# Substitutions in an antibody Fv modelled against SinR

## The starting design

The starting design was an antibody Fv modelled on a largely helical surface of SinR, a bacterial helix-turn-helix transcriptional regulator. All structures and binding effects described here were predicted, and none was measured.

Target sequence: MSIMLPEIDFERIGQRVKQARIDKGYTQAELGEVIGCSNNHMSHIETGQTKVSLSLLLKLAYALDMDLNFFLMDTPYVEKDRMIDSEIANKLSQCSPSTLLSVNKIIDVLLEQQEREKDSISY

Starting design: VH: EVQLVESGGGLVQPGRSLRLSCTASGFKFSSFSMSWVRQAPGKGLEWVAEIQSKRNNYHTEYAESVKGRFTISRDDSKSIVYLQMNSLRTEDTALYYCTREYELVDGDSPPGPKWLAVWGKGTTVTVSS VL: DIQMTQSPSSVSASVGDRVTITCRASQSISNYLNWYQQKPGKAPKLLIYAADNLRSGVPSRFSGSGSGTDFTLTISSLQPEDFASYFCQQSYSYPVTFGGGTKVEME

Structure prediction before any mutation:
């Protein structure tokens, strides 16, 4: 029995880059202009024909206004079970610092209530 | 298709106010900085104002000639950028363009060079008695 | 404020001519310089960004050069559709400023 290293699916990474580019409203040429790469290089990244470098992926994340994890979500190196529901995460991102403090206190209260109900049910 | 459509131009007397709108479509509006550029009849281009994206906390900048009189704002839910023009003067007479800004992503240190790659057709503002 | 001095203010040229337009900044702006083309009744069109980068879809007869304070737009062989006004624009510091423009017209 041998240990196999997880294989990176650059085609799936490329598909996510394409999705973000289209959603942002860039052509491949425009995105290439923004990050300093050729139209052909953009096409090869999006189809997975090229193994996108970490440096270029960081430029893409910044230019496309995306978290780096978005591009890597279908790889074995992202722990999907730690991901918060996307709707809740989006709502939290819209909160001011003072609102986040209030949300945190509300969560504490709800967690405390959850523990009380769990004890009650055990009977 | 990416489009920018300006509206709200017209003929107004000096000292009055006017609000321009620029309706955007075909792109993720909230992720882009937007600018107004004007051109007086038979004259060159003059940058007027900029409003940055949500990521940059909607930071605004103004040309000295309009500072204190004009206010740029945006409504990301409607994909509209506004230019509120108060205390209008005859020298504010121009064709007003809405533009979408691009920035070269520099691996060393943002912000890199910026350029105005997408332009509307403009809306005409005439300030005269 | 960074003043952008553009010259010449106009040039008469024939199809096939080499046309050179210069733009000088009042202080160093690195490569934060763009070139625009504008035809009568139309919005400006970006040709060159960051001093020397040709926008996709712009003909290769257009080229930009320069860094610091002195910049040049070159049209290697003028075509009928190139008769227009050309503007440089710096994005180095606020306020953003444009050159005064150069009108390229048929001789």
């Amino acid at each position: 029995m041998s240990i196999m290293l997880p294989e990176i699916d650059f085609e799936r990474i490329g598909q996510r880059v394409k999705q973000a580019r289209i959603d942002k409203g860039y052509t491949q040429a425009e995105l290439g202009e923004v990050i300093g790469c050729s139209n052909n290089h953009m096409s090869h990244i999006e189809t997975g024909q090229t193994k996108v470098s970490l440096s270029l992926l960081l430029k893409l994340a910044y230019a496309l206004d995306m978290d780096l994890n978005f591009f890597l979500m279908d790889t074995p190196y992202v722990e999907k079970d730690r991901m918060i529901d996307s709707e809740i995460a989006n709502k939290l991102s819209q909160c001011s610092p003072s609102t986040l403090l209030s949300v945190n206190k509300i969560i504490d209260v709800l967690l405390e209530q959850q523990e009380r109900e769990k004890d009650s049910i055990s009977y | 298709e990416v489009q920018l459509v300006e509206s709200g131009g017209g003929l107004v007397q000096p000292g009055r106010s006017l609000r321009l709108s620029c309706t955007a479509s075909g792109f993720k509006f909230s992720s882009f900085s937007m600018s107004w550029v004007r051109q007086a009849p038979g004259k060159g281009l003059e940058w007027v104002a900029e409003i940055q994206s949500k990521r940059n906390n909607y930071h605004t900048e103004y040309a000295e000639s309009v500072k204190g009189r004009f206010t740029i704002s945006r409504d990301d839910s409607k994909s509209i950028v506004y230019l509120q023009m108060n205390s209008l003067r005859t020298e504010d007479t121009a064709l007003y363009y809405c533009t979408r800004e691009y920035e070269l992503v520099d691996g060393d240190s943002p912000p890199g060079p910026k350029w105005l790659a997408v332009w509307g057709k403009g809306t005409t503002v005439t300030v005269s008695s | 404020d960074i003043q952008m001095t553009q010259s010449p203010s106009s040039v008469s040229a024939s199809v096939g001519d080499r046309v050179t337009i210069t733009c000088r900044a009042s202080q160093s702006i690195s490569n934060y310089l763009n070139w625009y083309q504008q035809k009568p009744g139309k919005a400006p069109k970006l040709l060159i960004y960051a001093a020397d980068n040709l926008r996709s879809g712009v003909p290769s007869r257009f080229s930009g050069s320069g860094s610091g304070t002195d910049f040049t737009l070159t049209i290697s062989s003028l075509q009928p559709e190139d008769f227009a006004s050309y503007f440089c624009q710096q994005s180095y510091s606020y306020p953003v400023t444009f050159g005064g423009g150069t009108k390229v017209e048929m001789e």

Binder residues are marked HC (heavy chain) or LC (light chain), and unmarked residues belong to the target. Numbering is sequential along each chain and follows no antibody scheme.

The heavy chain supplied most of the interface. In CDR-H1, HC Lys28, HC Ser31 and HC Phe32 gathered around target Lys24, while HC Arg55 in CDR-H2 engaged Tyr62 and Asp65. CDR-H3 spanned a surface running from Tyr26, Glu30, Glu33 and Val34 to Lys59, Tyr62 and Ala63. LC Tyr49 and LC Ser56 both met Glu33.

## Step 1: HC Arg100 to Ser

HC Arg100, in CDR-H3, only grazed target Lys24, Gly25, Tyr26 and Glu30. With serine in its place, predicted binding fell far below that of the starting design, which remained the current lead. The variant could not be placed reliably on the target. The arginine may have supported the loop or complemented the charge of Glu30, but its sparse contacts did not explain so large a loss.

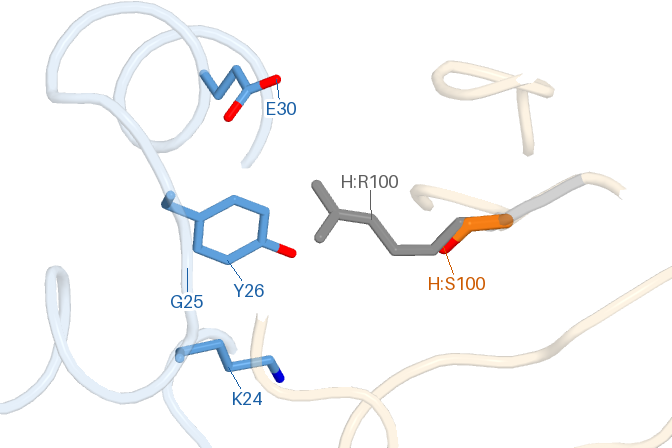
HC Arg100 to Ser, overlaid on the earlier pose near target Lys24, Gly25, Tyr26 and Glu30, with the old side chain gray, the new one orange and target residues blue. The close-ups each come from a single predicted structure, whose polar contacts are dashed; the discussion ignores those that don't recur across predictions.

## Step 2: HC Gly107 to Phe

HC Gly107, also in CDR-H3, made only glancing contact with target Lys59. The computed binding outlook for phenylalanine here was positive, and the variant became the current lead. The new ring rested against Leu58 and Lys59, probably covering nonpolar surface that glycine had left exposed.

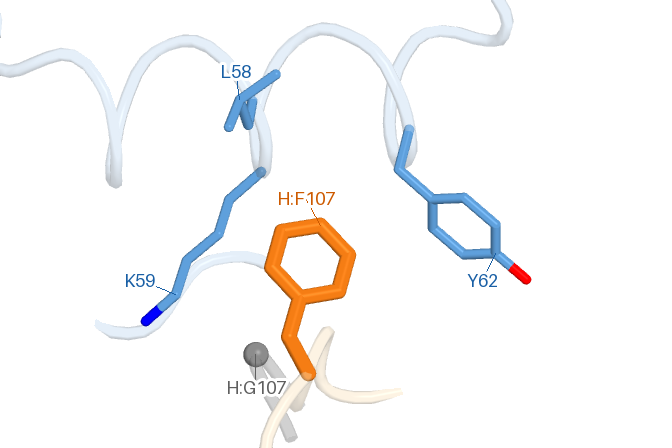
HC Gly107 to Phe, with target Leu58, Lys59 and Tyr62.

## Step 3: LC Arg55 to Gly

LC Arg55, in CDR-L2, lay just within reach of target Glu30 and Glu33. Replacing it with glycine made for a worse predicted binder, and the substitution was dropped. Only a faint contact with Glu33 remained. Removing a positive charge beside these acidic residues plausibly weakened electrostatic attraction.

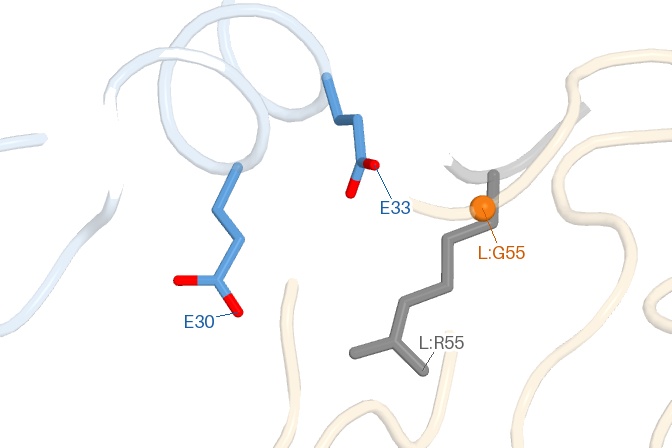
LC Arg55 to Gly, with target Glu30 and Glu33.

## Step 4: HC Ser31 to Thr

HC Ser31 lay against target Lys24 and hydrogen-bonded to Asp65. In silico, threonine was expected to raise affinity, and it joined HC Phe107 in the current lead. It hydrogen-bonded to Lys24, including through the backbone, and packed against both Lys24 and Asp65, although the bond to Asp65 was gone. The added methyl group may have tightened the fit while the hydroxyl remained available for bonding.

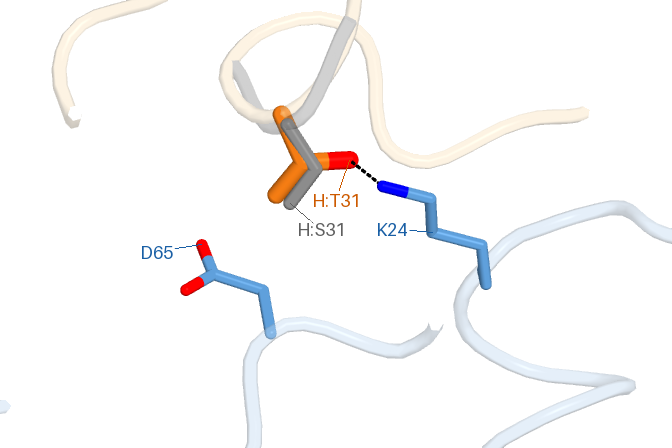
HC Ser31 to Thr, with target Lys24 and Asp65.

## Step 5: HC Lys28 to His

HC Lys28 leaned on target Lys24, and their backbones shared a hydrogen bond. When histidine was compared with it, the predicted advantage lay with the current lead. Histidine preserved both interactions, so the contacts did not explain the decline. A long, positively charged side chain may suit this position better.

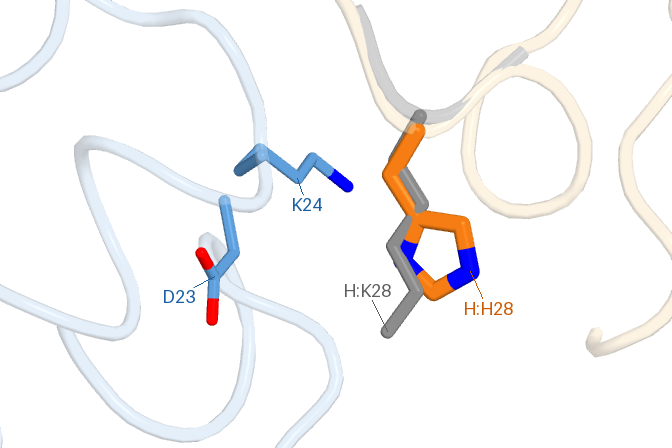
HC Lys28 to His, with target Asp23 and Lys24.

## Step 6: HC Val105 to Gln

HC Val105, in CDR-H3, formed a backbone hydrogen bond with target Val34 and nestled among Lys59, Tyr62 and Ala63. Glutamine sent predicted binding sharply down relative to the current lead and was not kept. Those contacts nevertheless persisted, and both the glutamine and HC Tyr102 gained packing against Val34. The likely cost was placing a longer, polar side chain in a mostly nonpolar site between helices.

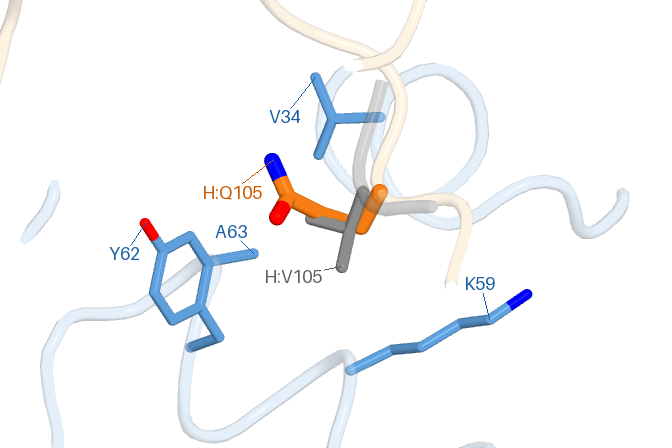
HC Val105 to Gln, with target Val34, Lys59, Tyr62 and Ala63.

## Step 7: LC Tyr49 to His

The framework residue LC Tyr49 rested against target Glu33. For histidine, the modelled outlook was about neutral, and the current lead kept its tyrosine. Histidine met Glu33 in the same way, suggesting that either ring could provide this contact.

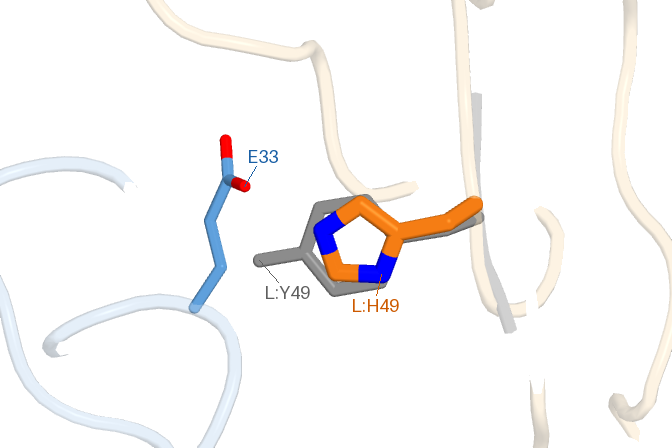
LC Tyr49 to His, with target Glu33.

## Step 8: HC Arg55 to Lys, HC Tyr102 to Leu and HC Leu116 to Met

HC Arg55 packed against target Tyr62 and Asp65, hydrogen-bonding to the backbone of the former and forming a salt bridge with the latter. In CDR-H3, HC Tyr102 lay against Tyr26 and Glu30 and hydrogen-bonded to Glu30, whereas HC Leu116 had no lasting target contact. Changing them to lysine, leucine and methionine, respectively, gave a weaker predicted binder, which was set aside.

The lysine scarcely reached Tyr62 and Asp65, and the methionine made no consistent contact. The leucine extended its packing to Val34 but could not hydrogen-bond to Glu30. Elsewhere, HC Thr31 lost its hydrogen bonds to Lys24, and LC Arg55 lost a salt bridge that it made with Glu30 in the current lead. These polar losses probably mattered, although no single substitution could be blamed.

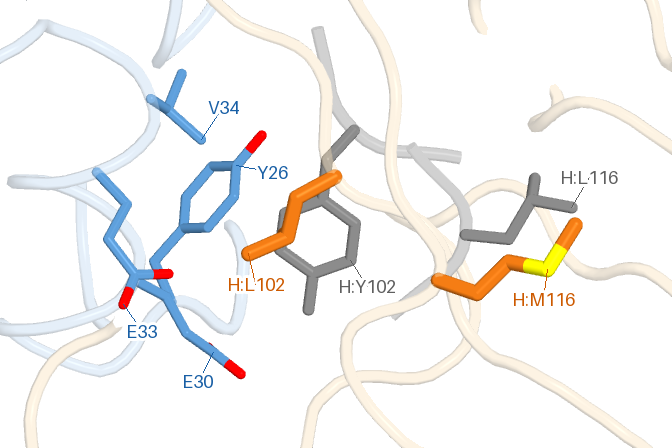
HC Tyr102 to Leu and HC Leu116 to Met, with target Tyr26, Glu30, Glu33 and Val34.

## Step 9: HC Phe32 to Met

HC Phe32 sat against target Lys24 and Tyr26. Methionine was computed to lower affinity and was not adopted. It retained only the Lys24 contact. HC Lys28 left Lys24 and moved its backbone bond to Asp23, while HC Arg100 lost a salt bridge to Glu30 present in the current lead. HC Val2 gained contact with Gly25, and HC Arg55 came close to the like charge of Lys24. The aromatic ring thus appeared to help position its neighbours.

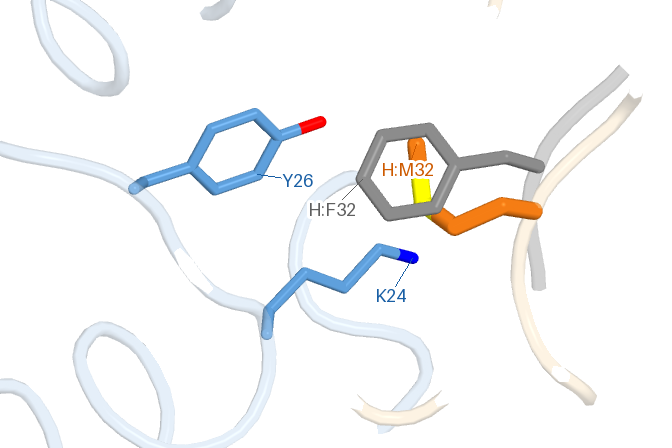
HC Phe32 to Met, with target Lys24 and Tyr26.

## Step 10: LC Ser56 to Lys

LC Ser56, in CDR-L2, made a backbone hydrogen bond to target Glu33. Between the lysine variant and the current lead, predicted binding favored the lead. Lysine kept the bond and added packing against Ala29, so the contacts offered no clear reason for the loss.

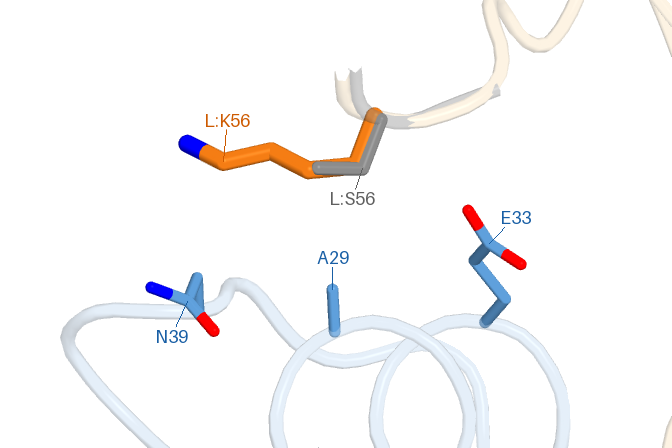
LC Ser56 to Lys, with target Ala29, Glu33 and Asn39.

## Step 11: HC Val105 to Tyr

HC Val105, backbone-bonded to target Val34 and seated against Lys59, Tyr62 and Ala63, was next changed to tyrosine. Modelled binding went down, and the current lead stood. The backbone bond survived, and both the new ring and HC Tyr102 packed against Val34, but contact with Lys59 was lost. As with glutamine, a larger and more polar side chain seemed to fit less well than compact valine.

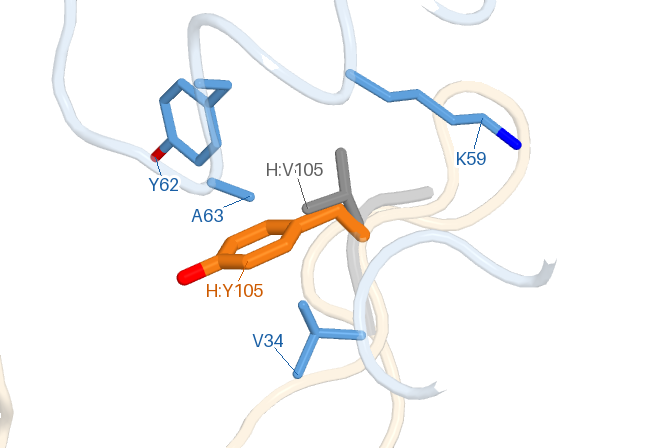
HC Val105 to Tyr, with target Val34, Lys59, Tyr62 and Ala63.

## Step 12: HC Thr31 to Arg, HC Tyr102 to Met and HC Val105 to Ile

HC Thr31 contacted target Lys24 and Asp65, HC Tyr102 met Tyr26 and Glu30, and HC Val105 lay between Val34 and the helix bearing Tyr62. With arginine, methionine and isoleucine in their respective places, the predicted outlook was strongly negative, and none was carried forward.

The arginine gained a salt bridge to Asp65 but gave up the hydrogen bonds to Lys24. The methionine added packing against Val34 but lacked the bond to Glu30, which also lost its salt bridge with LC Arg55. Isoleucine reproduced the contacts of valine. The polar losses echoed step 8 and offered a plausible cause, although the substitutions were not tested separately.

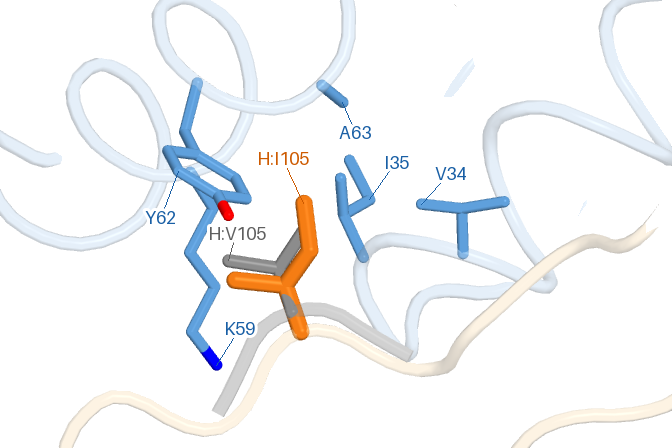
HC Val105 to Ile, with target Val34, Ile35, Lys59, Tyr62 and Ala63.

## Step 13: HC Phe32 to Val

HC Phe32, whose ring touched target Lys24 and Tyr26, was replaced by valine. This made for a poorer binder in the prediction, leaving the current lead unchanged. Valine had no stable target contact. Again the backbone bond of HC Lys28 slipped from Lys24 to Asp23, and HC Val2 met Gly25. HC Arg100 exchanged its Glu30 salt bridge for a hydrogen bond to the Lys24 backbone. Neither methionine nor valine reproduced the ring's contacts, suggesting that hydrophobicity alone was insufficient.

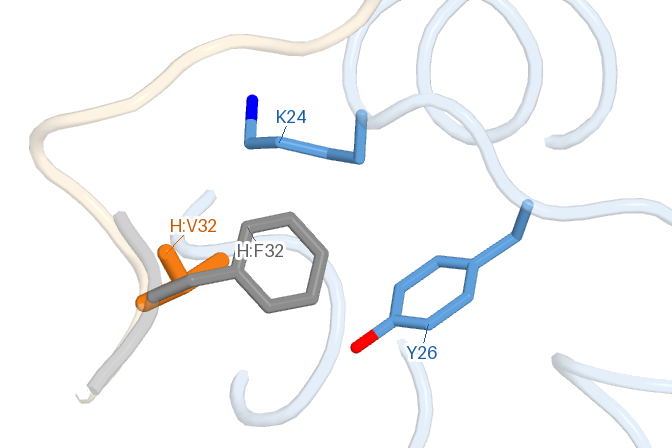
HC Phe32 to Val, with target Lys24 and Tyr26.

## Step 14: HC Gly26 to Tyr, HC Lys28 to Arg and LC Val96 to Trp

In CDR-H1, HC Gly26 brushed target Gly25, and HC Lys28 held Lys24 through packing and a backbone bond. LC Val96, in CDR-L3, had no persistent target contact. Together, tyrosine, arginine and tryptophan at these respective positions were expected to raise affinity, and the variant became the current lead.

The arginine packed against both Asp23 and Lys24, formed backbone bonds with each, and hydrogen-bonded to the backbone of Leu64. HC Arg100 gained a bond to the Gly25 backbone. The tyrosine still only brushed Gly25, and the tryptophan made no lasting contact. The arginine's reach and hydrogen-bonding capacity could explain the gain, but its contribution was not isolated.

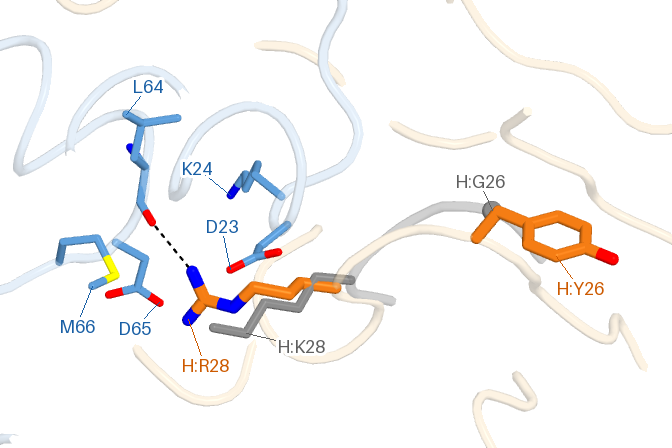
HC Lys28 to Arg and HC Gly26 to Tyr, with target Asp23, Lys24, Leu64, Asp65 and Met66.

## The resulting design

The variant from step 14 ranked highest overall, with far better predicted binding than the starting design and a confidently modelled interface. It carried HC Gly26 to Tyr, HC Lys28 to Arg, HC Ser31 to Thr, HC Gly107 to Phe and LC Val96 to Trp.

Final design: VH: EVQLVESGGGLVQPGRSLRLSCTASYFRFSTFSMSWVRQAPGKGLEWVAEIQSKRNNYHTEYAESVKGRFTISRDDSKSIVYLQMNSLRTEDTALYYCTREYELVDFDSPPGPKWLAVWGKGTTVTVSS VL: DIQMTQSPSSVSASVGDRVTITCRASQSISNYLNWYQQKPGKAPKLLIYAADNLRSGVPSRFSGSGSGTDFTLTISSLQPEDFASYFCQQSYSYPWTFGGGTKVEME

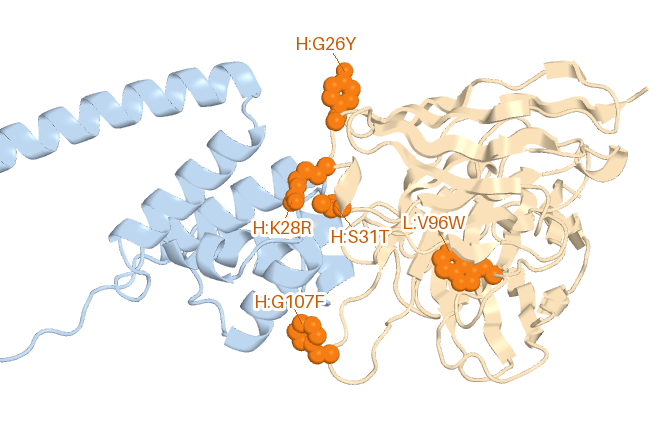
The whole final complex, with the target pale blue, the binder pale orange and side chains that differ from the start as orange spheres.

## What the predictions favored against SinR

Around target Lys24 and Tyr26, the predictions favored threonine at HC 31 and an aromatic ring at HC 32. At HC 28, lysine outperformed histidine, and arginine belonged to the best combination. Along the helix from Leu58 to Ala63, they favored nonpolar packing from a compact valine at HC 105 and a phenylalanine at HC 107.

Near the acidic Glu30, Glu33 and Asp65, the best designs retained arginines at HC 55, HC 100 and LC 55 and the hydrogen-bonding HC Tyr102, although HC 55 and HC 102 were varied only in combinations. HC Trp115 covered Glu33 and Val34 but was never varied, while LC 49 accepted tyrosine or histidine.

Among single substitutions, the predictions argued most strongly against serine at HC 100 and glutamine at HC 105. They also disfavored methionine or valine at HC 32, tyrosine at HC 105, glycine at LC 55 and lysine at LC 56. Extra packing alone did not ensure better predicted binding, and variants that gave up polar contacts with Lys24 and Glu30 consistently fared worse.